The target was a DUF538 family protein from seed plants, and the binder was a 126-residue nanobody, numbered sequentially along its chain.

Target: MSKLTEEIKSRAEIYHGDEVCQVKSKELLKEIALPNGLLPLKDIEECGYDRESGYVWLKQKKSYTHKFDKIGKLVSYANEVTALVEKGKIKKLSGVKTKELLLWISLNEIFVEDPSTGNITFKTPSGLYRSFPVSAFEIEDKSNVKEI

Starting nanobody: DVQLVESGGGLVQAGGSLRVSCAASGRTSSIYAVGWFRQAPGKEREFVAAILWSSDYTYYADSVKGRFTISRDSAKNTVYLQMNSLKPEDTAVYYCAAKPPEPKVFGRRPSYYDYWGQGTQVTVSS

Backbone model:
Amino acid sequence: MSKLTEEIKSRAEIYHGDEVCQVKSKELLKEIALPNGLLPLKDIEECGYDRESGYVWLKQKKSYTHKFDKIGKLVSYANEVTALVEKGKIKKLSGVKTKELLLWISLNEIFVEDPSTGNITFKTPSGLYRSFPVSAFEIEDKSNVKEI
Amino acid sequence: DVQLVESGGGLVQAGGSLRVSCAASGRTSSIYAVGWFRQAPGKEREFVAAILWSSDYTYYADSVKGRFTISRDSAKNTVYLQMNSLKPEDTAVYYCAAKPPEPKVFGRRPSYYDYWGQGTQVTVSS
Repeated sequence: MSKLTEEIKSRAEIYHGDEVCQVKSKELLKEIALPNGLLPLKDIEECGYDRESGYVWLKQKKSYTHKFDKIGKLVSYANEVTALVEKGKIKKLSGVKTKELLLWISLNEIFVEDPSTGNITFKTPSGLYRSFPVSAFEIEDKSNVKEI
Repeated sequence: DVQLVESGGGLVQAGGSLRVSCAASGRTSSIYAVGWFRQAPGKEREFVAAILWSSDYTYYADSVKGRFTISRDSAKNTVYLQMNSLKPEDTAVYYCAAKPPEPKVFGRRPSYYDYWGQGTQVTVSS
């Protein structure tokens, strides 16, 4: 366990500070064909990505709960969020929970099975899942609107 | 360019302490991170510790964590590696290395660091 973690850290690209980690996390999401607003962490201190294993981590100074307004869901992000990533999929996700009724439920996978559907799926360790429009998790670049 | 000069190496008995220094000169405003690496005879150069120039954020290899402390004196453009509880396995040539701001990636690989000192020998006797 610790030897594997050391090998991952020895290979990883590592970034420090919120500005660069915000950019790099969005670049990673784009690289794996997932929407760029999936990881709306605040004040990221450190992030890392090992391209050989797909292992990623993001460390923020304190946990943060985000509301995805388009789907009306609260999602909490722990101080450290970790996962294995591959094209179209985040798996072995740790540190992310969603609120269902009165309970916080861990999420362990996020994926797009068929891009043509425009849907993204969130899955729990028990196998329960929900799908939503990918557009609910996209952050649009500012567009210039002409004034008349 | 950046120039790096290590100093403070020497012979020390196991369990002892030693502090090595890395003095940076030249275009030091373009340093993003400084790392310490070491190389024992017949072995690959290995990561020891790093410090980010602007934030003083530090990283350590597990083999030295709790025994070594990296620090910086910004007024002197100098990075220190305080090595305590030294073991014979710590015997190596110690190199400091500097990484420019771009690209902003860093890590534990020597290839991320563009500027290298000449090294200072640390020998730990049993």

The site ran from a helix bearing the target's Glu6, Lys9, Ser10 and Arg11, through Ala12, into a strand spanning Glu13 to His16, with Glu45 and Glu46 nearby. Every structure, and every gain or loss in binding, was computed rather than measured.

The first mutant, Tyr59→Phe in CDR2, left a large predicted binding advantage with the running best, then the starting design. Tyr59 had rested against the target's Ile14 and Glu46, while the mutant could not be placed reliably. Only a hydroxyl was removed, so that polar tip may have suited the acidic Glu46.

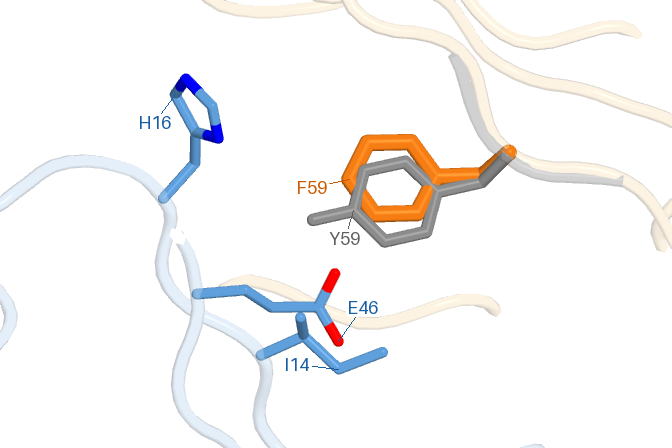
Tyr59→Phe, laid onto the earlier design's pose, with the old side chain gray, the new one orange and the target's Ile14, His16 and Glu46 blue. Dashes in these pictures mark polar contacts in a single prediction; a bond that most other predictions lack is treated as absent in the text.

Ser55→Asp, also in CDR2, was predicted to stabilize the complex and became the running best. Serine had only grazed the target's His16, whereas aspartate hydrogen-bonded to it. A carboxylate reaches farther and is a good partner for a histidine NH, which probably explained the gain.

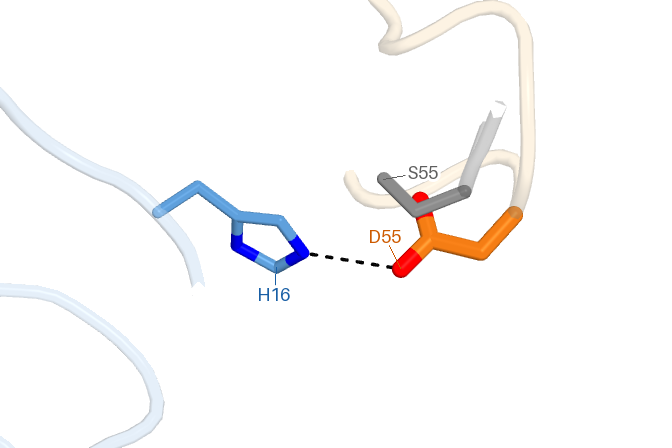
Ser55→Asp beside the target's His16.

Phe106→Ile in CDR3 gave an impaired binder in the calculations. Both residues made a backbone-to-backbone hydrogen bond with the target's Ile14, but phenylalanine lay against Ile14, Tyr15 and His16, and isoleucine against His16 alone. The lost packing apparently outweighed a new backbone hydrogen bond between the binder's Asp62 and the target's Glu6.

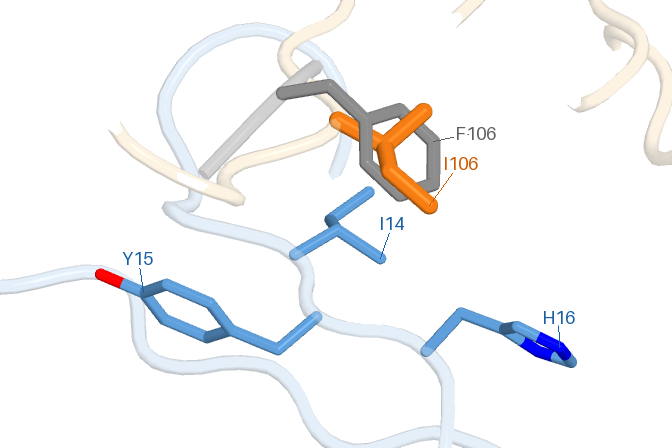
Phe106→Ile with the target's Ile14, Tyr15 and His16.

The predicted affinity of Ser54→Lys came out about even, and serine stayed. Neither side chain at this CDR2 position made lasting contact with the target, so the added length and charge presumably went into solvent.

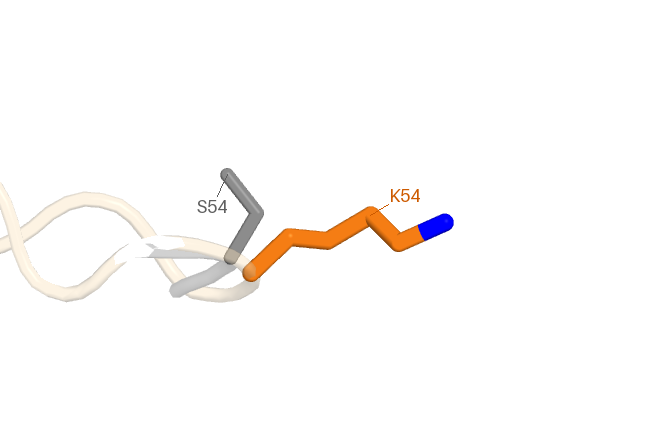
Ser54→Lys, with no target residue close enough to draw.

Calculations indicated that Val105→Arg in CDR3 disfavored complex formation. Both residues lay against the target's Glu13 and Tyr15, and arginine gained no salt bridge to the glutamate. A compact hydrophobic group may have fitted this patch at less cost than a flexible, charged one.

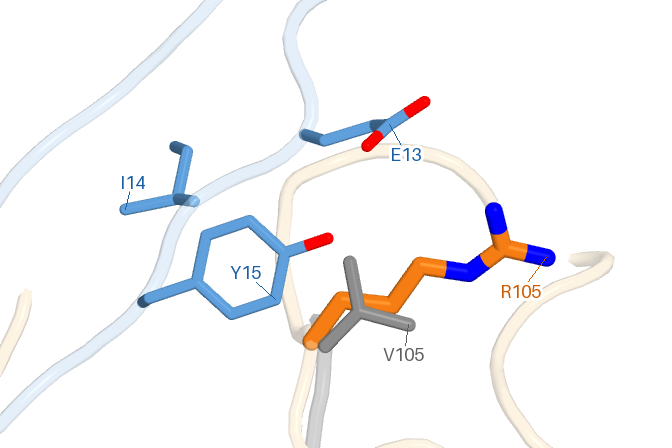
Val105→Arg with the target's Glu13, Ile14 and Tyr15.

Against Glu102→Gly, the running best held a wide advantage in predicted binding. This CDR3 glutamate had no consistent contact with the target, yet the mutant yielded no trustworthy complex. The contacts did not explain this, though glycine may have loosened the loop.

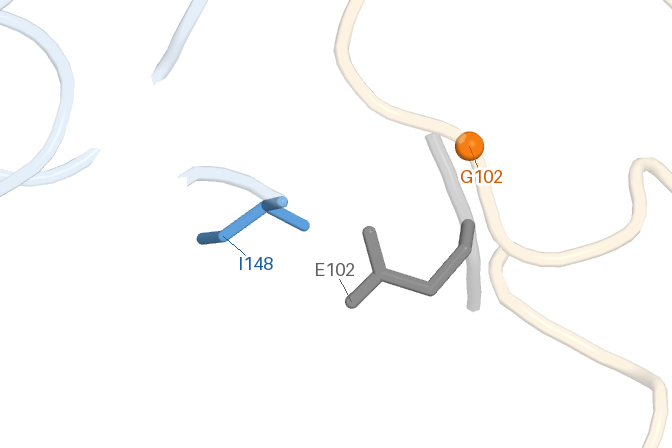
Glu102→Gly with the target's Ile148.

Tyr112→Asn, farther along CDR3, was predicted to destabilize the complex severely. Tyrosine had merely brushed the target's Ala12 and Glu13, but with asparagine the binding mode became uncertain. Perhaps the ring supported the loop in a way a small amide could not.

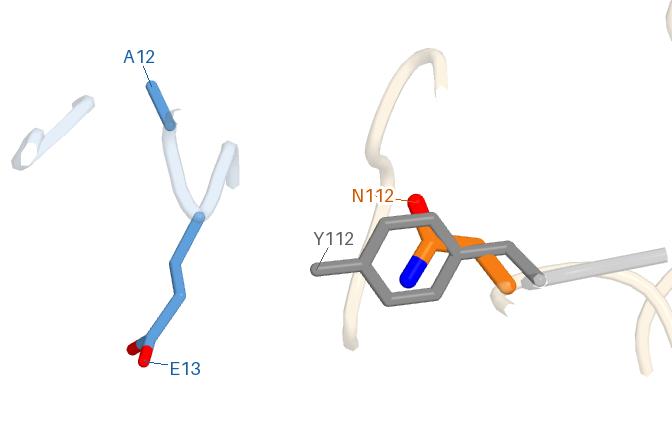
Tyr112→Asn near the target's Ala12 and Glu13.

The computed verdict on Tyr57→Trp in CDR2 was a badly impaired binder. Tyr57 had packed against the target's His16 and Glu45 and hydrogen-bonded to Glu46, while the mutant had no dependable placement. Tryptophan is bulkier and holds its hydrogen-bond donor elsewhere, so it probably could not reproduce that fit.

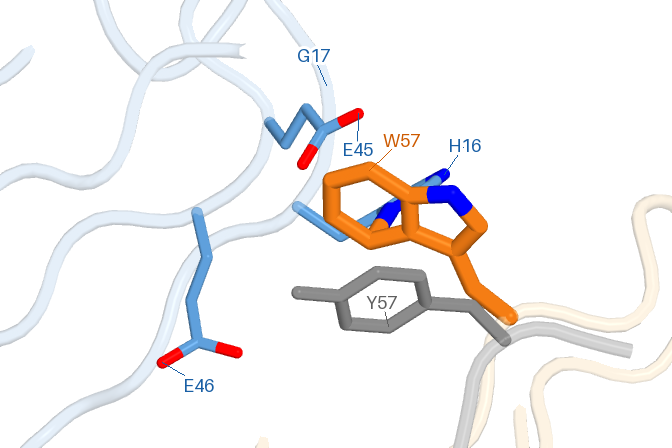
Tyr57→Trp with the target's His16, Glu45 and Glu46.

For Arg109→Trp in CDR3, predicted affinity came out far behind. Arginine had lain against the target's Arg11, and in the starting design had also hydrogen-bonded to its backbone. With a rigid indole replacing that flexible, polar chain, no convincing complex emerged.

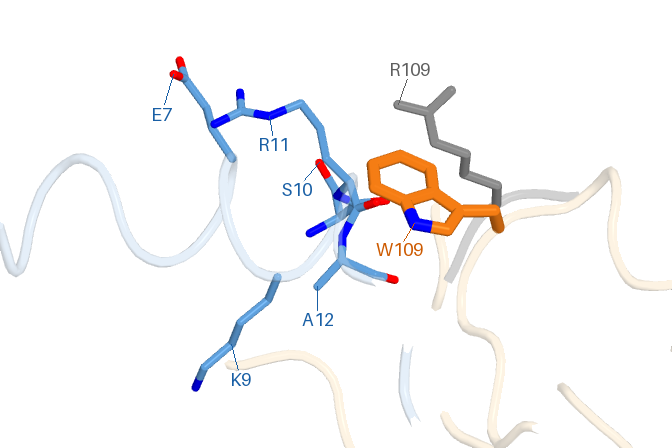
Arg109→Trp, laid onto the earlier design's pose, with the target's Ser10, Arg11 and Ala12.

Arg109→Phe was calculated to strongly disfavor complex formation as well, again leaving the nanobody's position unresolved. Aromatic rings can stack on arginine, but neither seemed able to exploit the target's Arg11 here. Arg109 was kept.

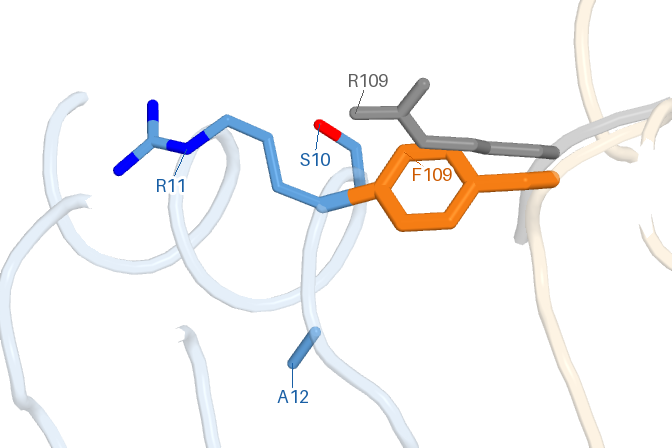
Arg109→Phe with the target's Ser10, Arg11 and Ala12.

Leu52→Trp in CDR2 took the advantage in predicted binding and became the running best. Like leucine, tryptophan leaned on the target's His16, probably offering the imidazole a broader, flatter face. The binder's Asp55 now packed against His16 too, while its Phe106 lost touch with the target's Tyr15.

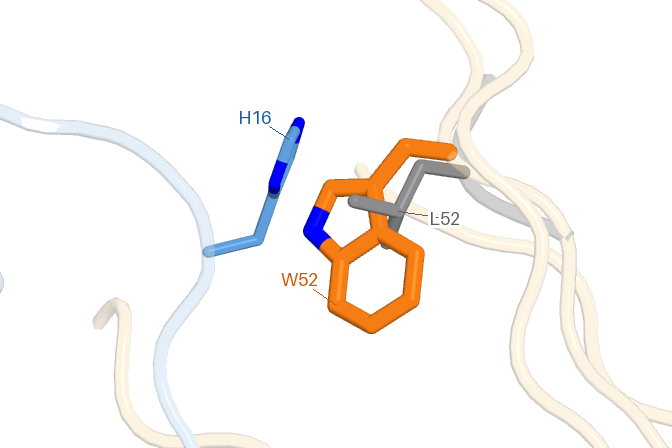
Leu52→Trp beside the target's His16.

Arg109→Lys/Tyr112→Leu, both in CDR3, destabilized the modelled complex. Arginine had hydrogen-bonded to the backbone of the target's Arg11, whereas lysine only rested against that residue. Leucine gave up tyrosine's faint contacts with the target's Ala12 and Glu13. Either loss could have been responsible.

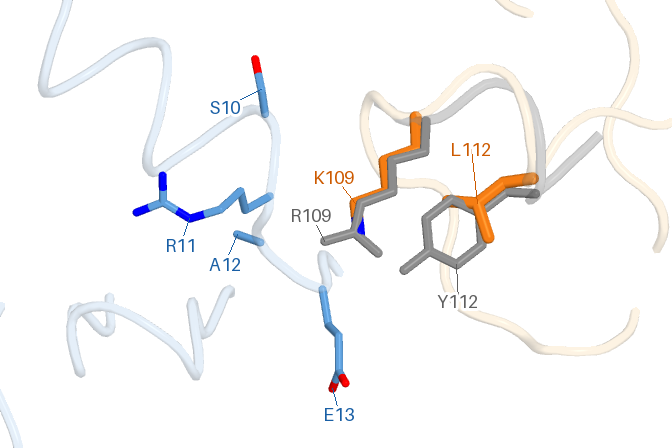
Arg109→Lys/Tyr112→Leu with the target's Arg11, Ala12 and Glu13.

Arg108→Glu in CDR3 was judged computationally to be a much poorer binder. Arg108 had formed a salt bridge with the target's Glu6 and packed against Lys9 and Ser10, despite sharing Lys9's charge. The mutant found no reliable docking position, plausibly because reversing the charge turned attraction to Glu6 into repulsion.

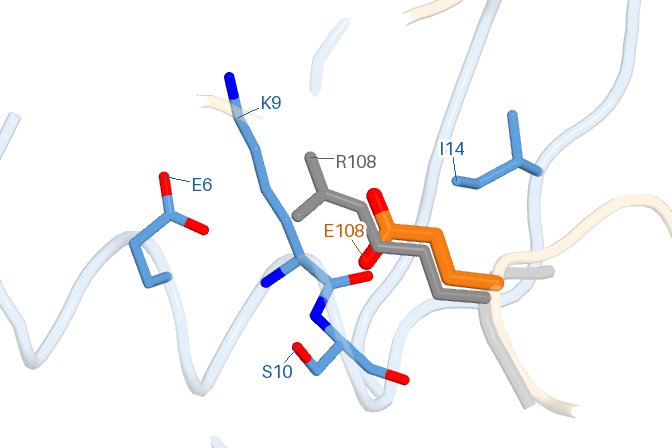
Arg108→Glu, laid onto the earlier design's pose, with the target's Glu6, Lys9 and Ser10.

The predicted affinity of Phe106→Ile/Tyr112→Phe came out ahead, making this CDR3 pair part of the running best. Isoleucine preserved both the backbone hydrogen bond and the packing with the target's Ile14, and Phe112 skimmed Ala12 but no longer Glu13. Elsewhere, the binder's framework Asp62 gained a salt bridge to the target's Lys9.

Phe106→Ile alone had been unfavorable, but that was before Trp52 arrived. Phe106 had since lost its contacts with the target's Tyr15 and His16, so there may have been less to give up. Neither substitution could be credited separately.

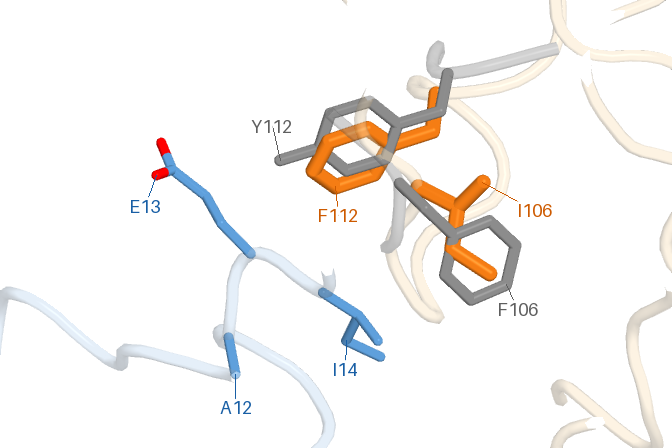
Phe106→Ile/Tyr112→Phe with the target's Ala12, Glu13 and Ile14.

Calculations indicated that Asp55→Lys/Ile106→Tyr heavily disfavored complex formation, and no credible arrangement was found. In CDR2, lysine removed the carboxylate that had hydrogen-bonded to the target's His16. In CDR3, tyrosine put a larger, polar-tipped ring where isoleucine had met the target's Ile14. Their effects could not be separated.

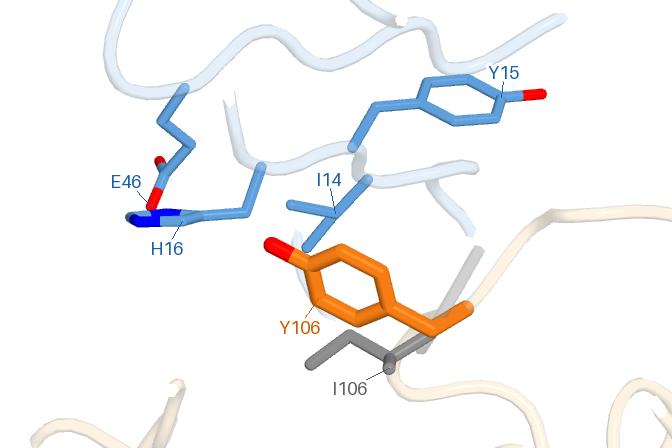
The Ile106→Tyr substitution with the target's Ile14, Tyr15, His16 and Glu46.

Against Tyr57→His/Arg108→Gly, predicted binding lay firmly with the running best. Tyr57 had been hydrogen-bonded to the target's Glu46, and Arg108 salt-bridged to its Glu6. The shorter histidine and the side-chain-free glycine probably weakened both anchors at once, and the mutant could not be positioned with confidence.

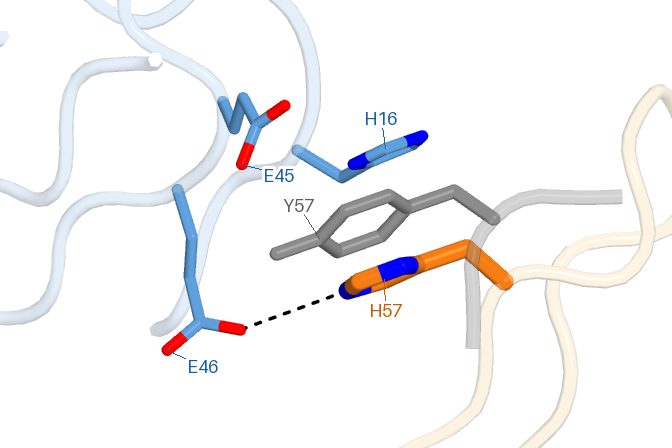
The Tyr57→His substitution with the target's His16, Glu45 and Glu46.

The best design overall carried Leu52→Trp/Ser55→Asp/Phe106→Ile/Tyr112→Phe. It had a confidently modelled interface and was predicted to bind far better than the starting nanobody.

Final nanobody: DVQLVESGGGLVQAGGSLRVSCAASGRTSSIYAVGWFRQAPGKEREFVAAIWWSDDYTYYADSVKGRFTISRDSAKNTVYLQMNSLKPEDTAVYYCAAKPPEPKVIGRRPSFYDYWGQGTQVTVSS

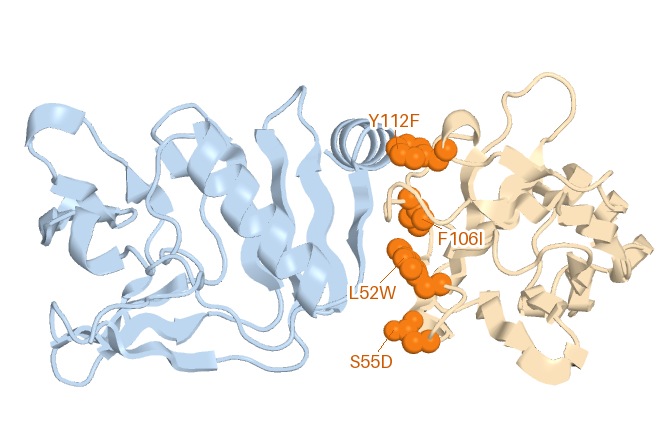
The final complex, with the target pale blue, the binder pale orange and the side chains that differ from the start as orange spheres.

For this target, the predictions favored surrounding His16 from CDR2, with a broad aromatic at binder position 52 and a hydrogen-bond-accepting aspartate at 55. They also favored tyrosines at 57 and 59, both against the target's Glu46. In CDR3, they preferred compact valine at 105 and a hydrophobic residue at 106, its backbone paired with the target's Ile14 and its best size apparently dependent on the surrounding residues. Arginines suited 108, facing the target's Glu6, and 109, beside its Arg11.

The calculations argued against tryptophan at binder position 57, phenylalanine at 59, arginine at 105, an acid at 108 and aromatics at 109. They also favored keeping Glu102 and an aromatic ring at 112, although these residues made little or no contact with the target.